# Side-chain replacements in a nanobody directed at a SiaC family protein

The site considered here posed a problem of mixed chemistry. Acidic side chains and exposed backbone groups lay beside nonpolar patches, so a binder had to cover the nonpolar surface while compensating polar groups for the water they lost. The target was a SiaC family regulatory phosphoprotein domain-containing protein from Bacteroidota, possibly represented by a single domain.

Target sequence: MKDLIIKETEKTPSVSLGTNGILKIEGRSIPEDAAKFFKPILDWTREFTAPEIRIDIKLEYFNTSSSKFILEMLRLIEGNPSNDNVLVNWFYEEGDLDVLESGQYFESIIGIPFKYIEYEEL

Starting nanobody: EVQLVESGGGLVQPGGSLRLSCAASGFFFEYSDLSWVRQAPGKGLEWVATIKYHRGAKDYVDSVQGRFTISRDNAKKSLYLQMNSLRAEDTAVYYCARLRVLKSLGKTTISKRGQGTLVTVSS

The predicted pose of the binder on its target:
């Protein structure tokens, strides 16, 4: 299988899913058709495994439908028995409690540990 | 490569104490739930204690509650079991184990365990 690279748009994040186990989603996620946007991401994730997996999620904004598909991606990684060394790096802007609390909610319902990384506005 | 190496077992009299250690490498130790499990001669595997990564929450099987203390040192990537007031029924091979939590399936499994260290409690 090959790396999956999706270029950022105004309404969709950049996505970099490395076969080396480094997965990154960054930007804004407010797609008009979230199922269509996330389908290749979920399809790639179903086939993916690595000995060490680091998932960087740095989303300034995301809507409810994106939240659902991000959680589905994480559940696919959790559910694959070959993926037993996994960490989510959940990035949130200083003072953005809504993004921080969204990450905490995701961690409460999946078995992947989250590391919360605060960053300052550029 | 994931590795777990137990040490600190030995022969001790009833009422005595031992401290078991587990040296870990090759995984996100500070973000892992860790357990001690044991196997008495001729018996199956018994869960003894768990320490969760989140806030260090601890849980124990009833038979060791108040006598054993699980702890971890994330800087040293080490898991410990302090065993006090030891009894003959505590005689077993003790294993350090990394847990895998599958919340989407409602399961927790052992993803890796070490070779074990023998604890014998005998007068």

All structures and binding outcomes were computational predictions, and none was measured. Residues were numbered sequentially along each chain, without an antibody numbering scheme. Each trial made replacements in the template, the best nanobody up to that point, and was compared with it.

In the starting model, binder F28 and Y31 in CDR1 lay against target strands and adjoining loops, while Y53 in CDR2 hydrogen-bonded to target E107 and rested on target P113. CDR3 reached target E78, the loop around target D84, and target residues E107 to G111.

## Trial 1: Y31D

Y31D made the nanobody a far poorer predicted binder. The tyrosine had rested against target L87, P113 and K115, and the variant could not be placed reliably. Aspartate probably removed a broad packing surface and brought a charge to a largely nonpolar patch. Y31 was retained.

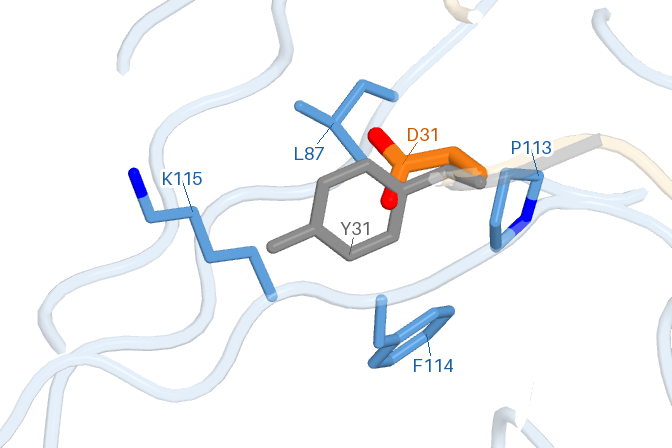
Y31D overlaid on the template pose near target L87, P113 and K115, with the old side chain gray, the new one orange and target residues blue. Only one of the repeated predictions is pictured each time, with dashes for its possible hydrogen bonds; some don't hold up in repeat predictions, and the text doesn't count them.

## Trial 2: F28H and Y31K

Together, F28H and Y31K were strongly disfavored by the calculation and were discarded. Binder F28 had contacted target E52, R54, N85, V86 and L87, adjoining the patch under binder Y31. No dependable pose emerged. More polar side chains plausibly suited this surface less well, although their separate effects were unknown.

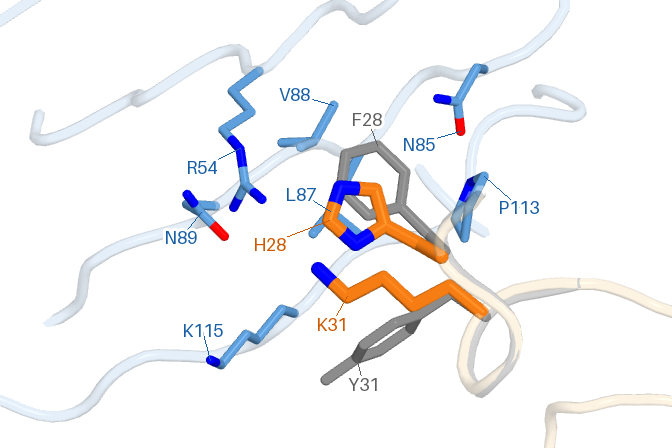
F28H and Y31K overlaid on the template pose near target R54, N85, L87 and P113.

## Trial 3: S111E

With S111E, computed binding went down sharply, and the template stood. The serine had only grazed target D84, and the variant's placement was uncertain. A longer, negatively charged side chain may have crowded that aspartate or been repelled by it.

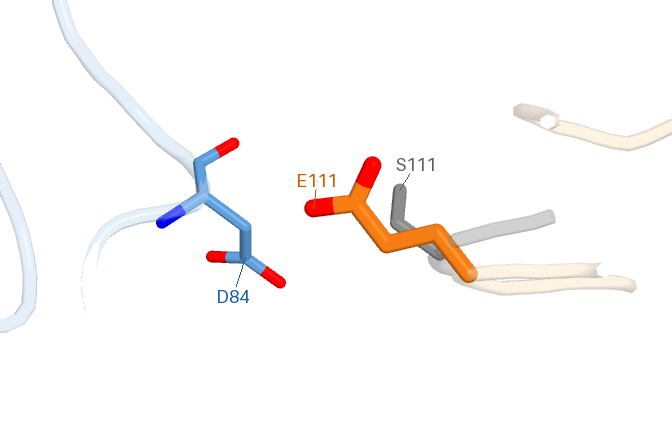
S111E overlaid on the template pose beside target D84.

## Trial 4: R100K

R100K left predicted binding about the same and was not adopted. Arginine had hydrogen-bonded to the backbone of target E78, N80, P81 and N83 and lain against P81 and D84. Lysine lost that packing and the P81 bond but kept the other bonds, suggesting that another flexible donor could serve this loop.

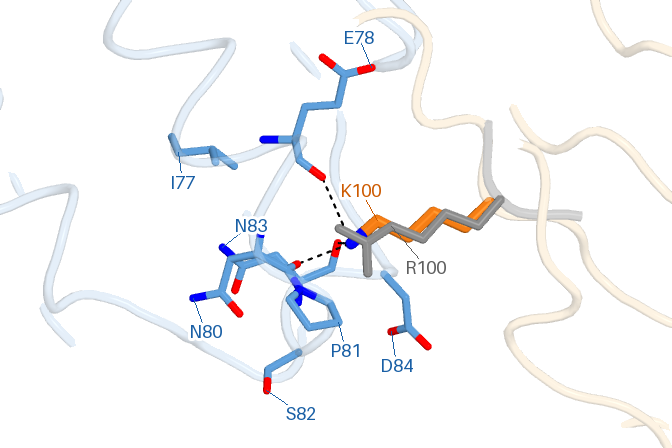
R100K beside target E78, N80, P81, N83 and D84.

## Trial 5: F28N

The modelled interaction got weaker with F28N, so phenylalanine stayed. Besides its broad packing, F28 had made a hydrogen bond from its backbone to target N85. Asparagine could in principle keep that bond, making loss of the ring the likelier cause, but no reliable pose was available to confirm this.

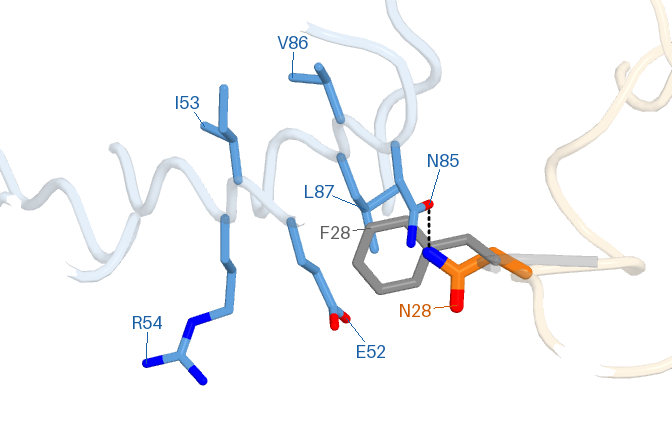
F28N among target E52, R54, N85, V86 and L87.

## Trial 6: R98H

R98H came out behind in the prediction and was dropped. Arginine had formed a salt bridge with target D84 and a hydrogen bond to its backbone. The variant's contacts were unresolved, but histidine, being shorter and mostly neutral, probably could not supply the same reach or charge.

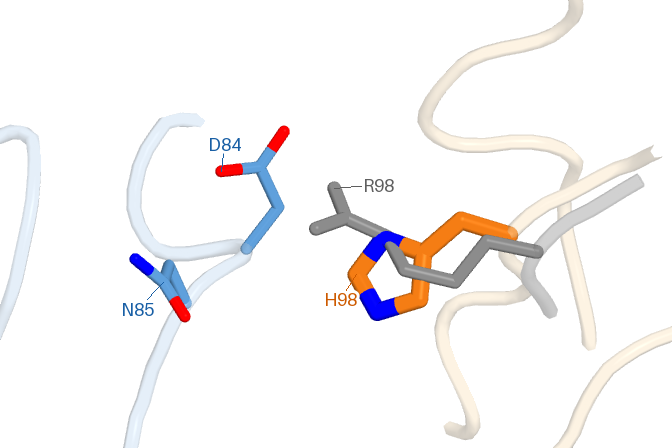
R98H beside target D84 and N85.

## Trial 7: Y31M and L102G

Combining Y31M with L102G gave a much poorer predicted binder, leaving the template unchanged. Tyrosine had covered the patch around target P113, and leucine had touched target E78. The new complex had no well-defined arrangement. Methionine may have substituted poorly for a flat ring, or glycine may have loosened CDR3.

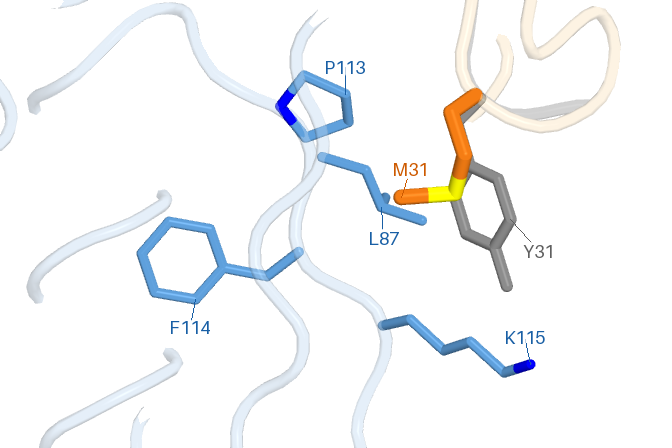
Y31M overlaid on the template pose near target L87, P113 and K115.

## Trial 8: R98Y and R100A

Computed binding went down steeply with R98Y and R100A, and neither was kept. The arginines had engaged target D84 and the nearby backbone, whereas the variant lacked a trustworthy pose. Tyrosine could not form the salt bridge, and alanine offered no side-chain donor, so either loss could have contributed.

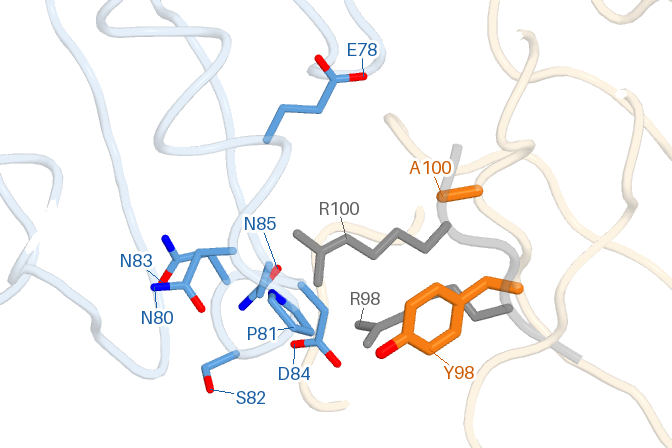
R98Y and R100A overlaid on the template pose near target E78, P81, N83 and D84.

## Trial 9: H54K and S104T

The pair H54K and S104T was favored by the calculation, and this variant became the template. Histidine had made no lasting contact, whereas lysine formed a salt bridge with target E107. At binder position 104, serine's hydrogen bonds to target E78 gave way to threonine packing against target R75 and E78. Binder R98 also lost its bond to the target D84 backbone. The new charge pair and packing plausibly outweighed these losses, though neither replacement was tested alone.

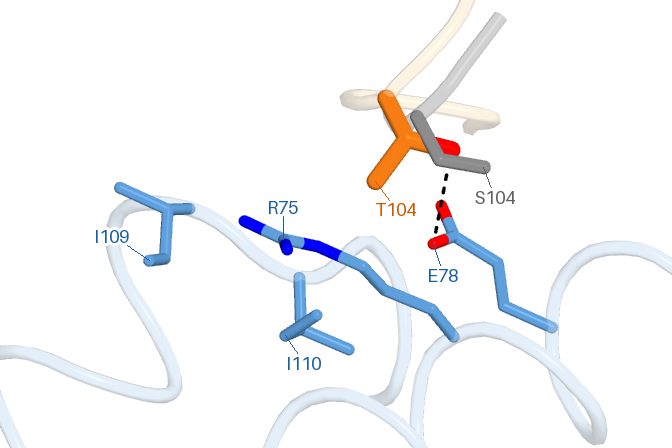
S104T beside target R75, E78, I109 and I110.

## Trial 10: L102N

L102N produced a better predicted binder and was carried forward. Leucine only brushed target E78 in this template, while asparagine packed against it. Elsewhere, binder V101 gained contact with target G111, and binder R100 lost its bond to the target P81 backbone. A small amide may have suited the acidic neighbor better and let CDR3 settle differently.

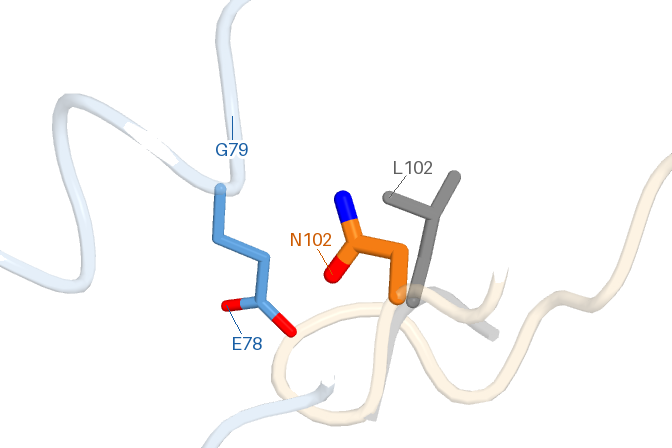
L102N beside target E78 and G79.

## Trial 11: G56N, R100Q, T104N and K107L

With G56N, R100Q, T104N and K107L, the modelled interaction got stronger, and all four entered the template. Binder R100 had bonded to the backbone of target E78 and N80. Glutamine bonded instead to that of target P81 and N83, and packed against P81 as well as D84. Binder T104, by then hydrogen-bonded to target E78, became an asparagine resting on target R75.

Binder positions 56 and 107 made no persistent contact before or after, so contacts could not explain any effect there. No replacement could be credited individually, but a positive charge at position 100 appeared dispensable.

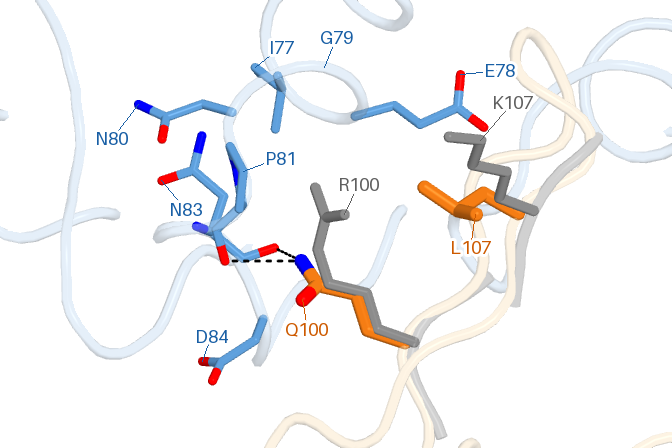
R100Q and K107L, shown with target E78, N80, P81, N83 and D84.

## Trial 12: Y31F and S111R

The variant carrying Y31F and S111R came out far behind in the prediction and was set aside. In the template, Y31 lay on target L87, P113 and K115, and S111 now sat against target D84. The variant could not be positioned with confidence. Phenylalanine kept the ring and arginine offered a complementary charge, so the missing hydroxyl, the added bulk at 111, or both may have been responsible.

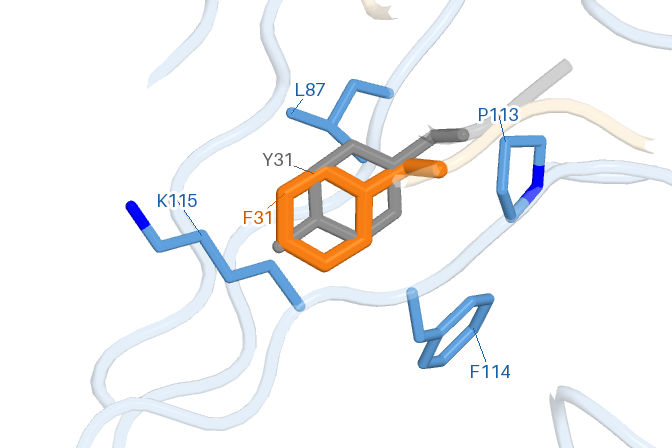
Y31F beside target L87, P113, F114 and K115.

## Trial 13: F27Y, Y31R, Q100Y and S111T

F27Y, Y31R, Q100Y and S111T were heavily disfavored by the calculation as a set, and none was retained. Binder F27 had only skimmed target N85, but Y31 had covered its usual patch, and Q100 and S111 had both met target D84. Without a credible pose, the cause remained open. Losing the ring at 31 and crowding the target loop were both plausible.

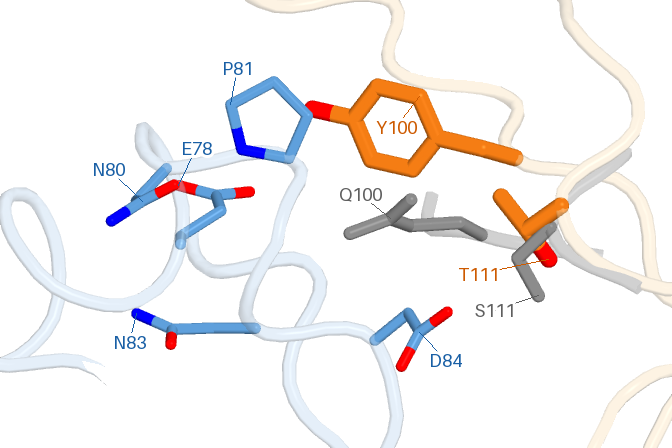
Q100Y and S111T overlaid on the template pose near target P81, N83 and D84.

## Trial 14: Q100K, V101I, N102L and S111G

The modelled interaction became much weaker with Q100K, V101I, N102L and S111G, so the template was kept. The replaced residues had together contacted target E78, P81, N83, D84 and G111, and their successors' contacts were undetermined. Lysine at 100 had earlier matched arginine, whereas leucine at 102 had trailed asparagine. That reversal may have contributed, along with extra bulk at 101 or flexibility at 111.

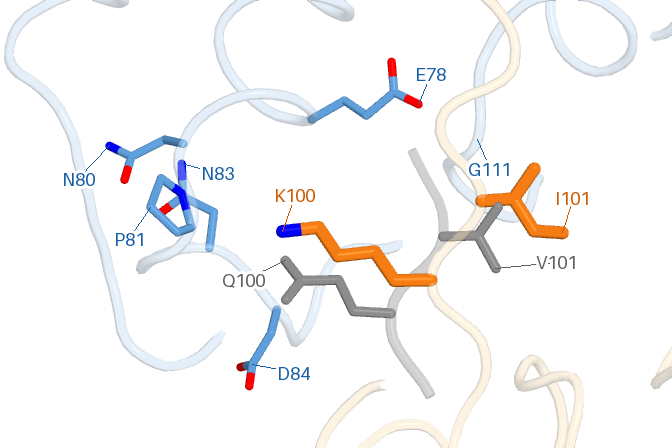
Q100K and V101I near target E78, P81, D84 and G111.

## Trial 15: N104T and S111I

N104T with S111I yielded a far poorer predicted binder, which was not pursued. Asparagine had lain against target R75 and serine against target D84, and the variant found no reliable placement. Because earlier templates had accommodated threonine at 104, suspicion fell mainly on isoleucine, a branched nonpolar group introduced beside a carboxylate.

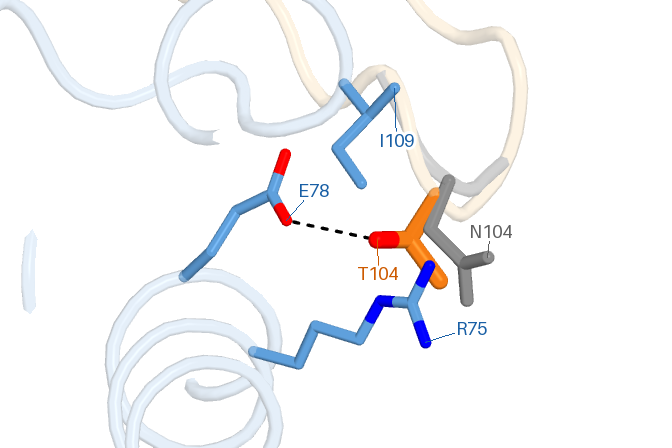
N104T beside target R75, E78 and I109.

## Trial 16: K103H

After K103H, computed binding went down by a large margin, and lysine was retained. It had stretched along target I109, I110 and G111 and bonded to the target E107 backbone, while its own backbone bonded to target E78. The variant's pose was uncertain, but a short, rigid imidazole probably could not combine that packing with the reach of lysine's amine.

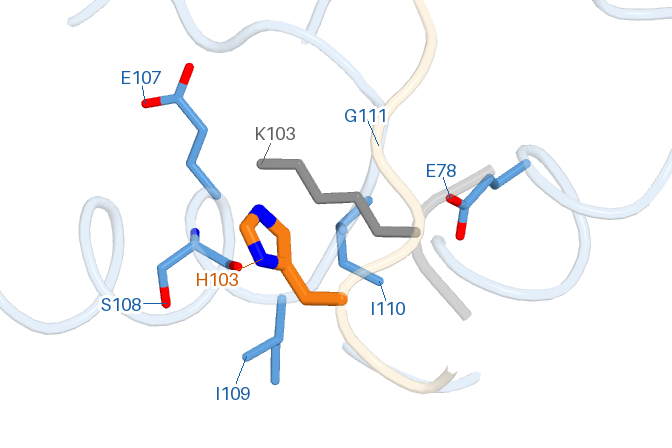
K103H among target E78, E107, I109, I110 and G111.

## The resulting design and the preferences of the site

The best design overall came from trial 11 and carried H54K, G56N, R100Q, L102N, S104N and K107L relative to the start. It was a far better predicted binder than the starting nanobody, although confidence in its modelled interface was moderate.

Final nanobody: EVQLVESGGGLVQPGGSLRLSCAASGFFFEYSDLSWVRQAPGKGLEWVATIKYKRNAKDYVDSVQGRFTISRDNAKKSLYLQMNSLRAEDTAVYYCARLQVNKNLGLTTISKRGQGTLVTVSS

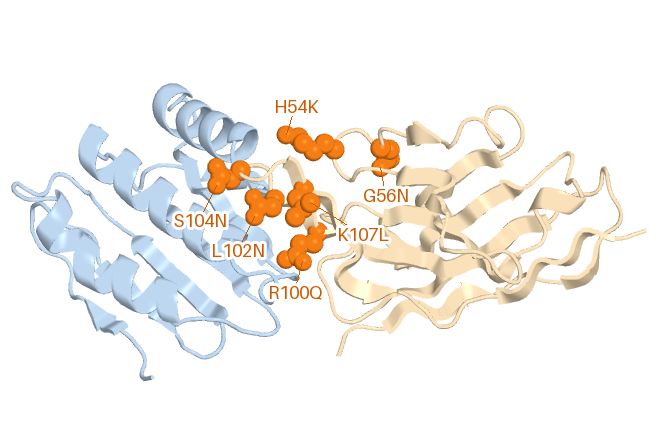
The whole final complex, with the target pale blue, the binder pale orange and side chains that differ from the start as orange spheres.

The predictions favored aromatic side chains, F28 and Y31, over the surface around target L87, and long basic ones, R98 at target D84 and K103 along target I109 to G111. Single replacements supported each of these preferences. Binder Y53, which was never varied, engaged target E107 alongside K54, whose salt bridge arrived in a paired change.

Elsewhere in CDR3, the predictions favored polar side chains: a flexible donor such as glutamine at 100 for the target backbone, asparagine at 102 beside target E78, and asparagine or threonine at 104 near target R75. Among these, only the benefit of N102 was isolated.

The calculations argued against small polar replacements for F28 or Y31, histidine at 98 or 103, and an acid facing target D84. Every variant that altered binder Y31 or S111 fell far behind in the prediction. Although most carried other replacements too, the pattern favored keeping both that tyrosine and that small serine.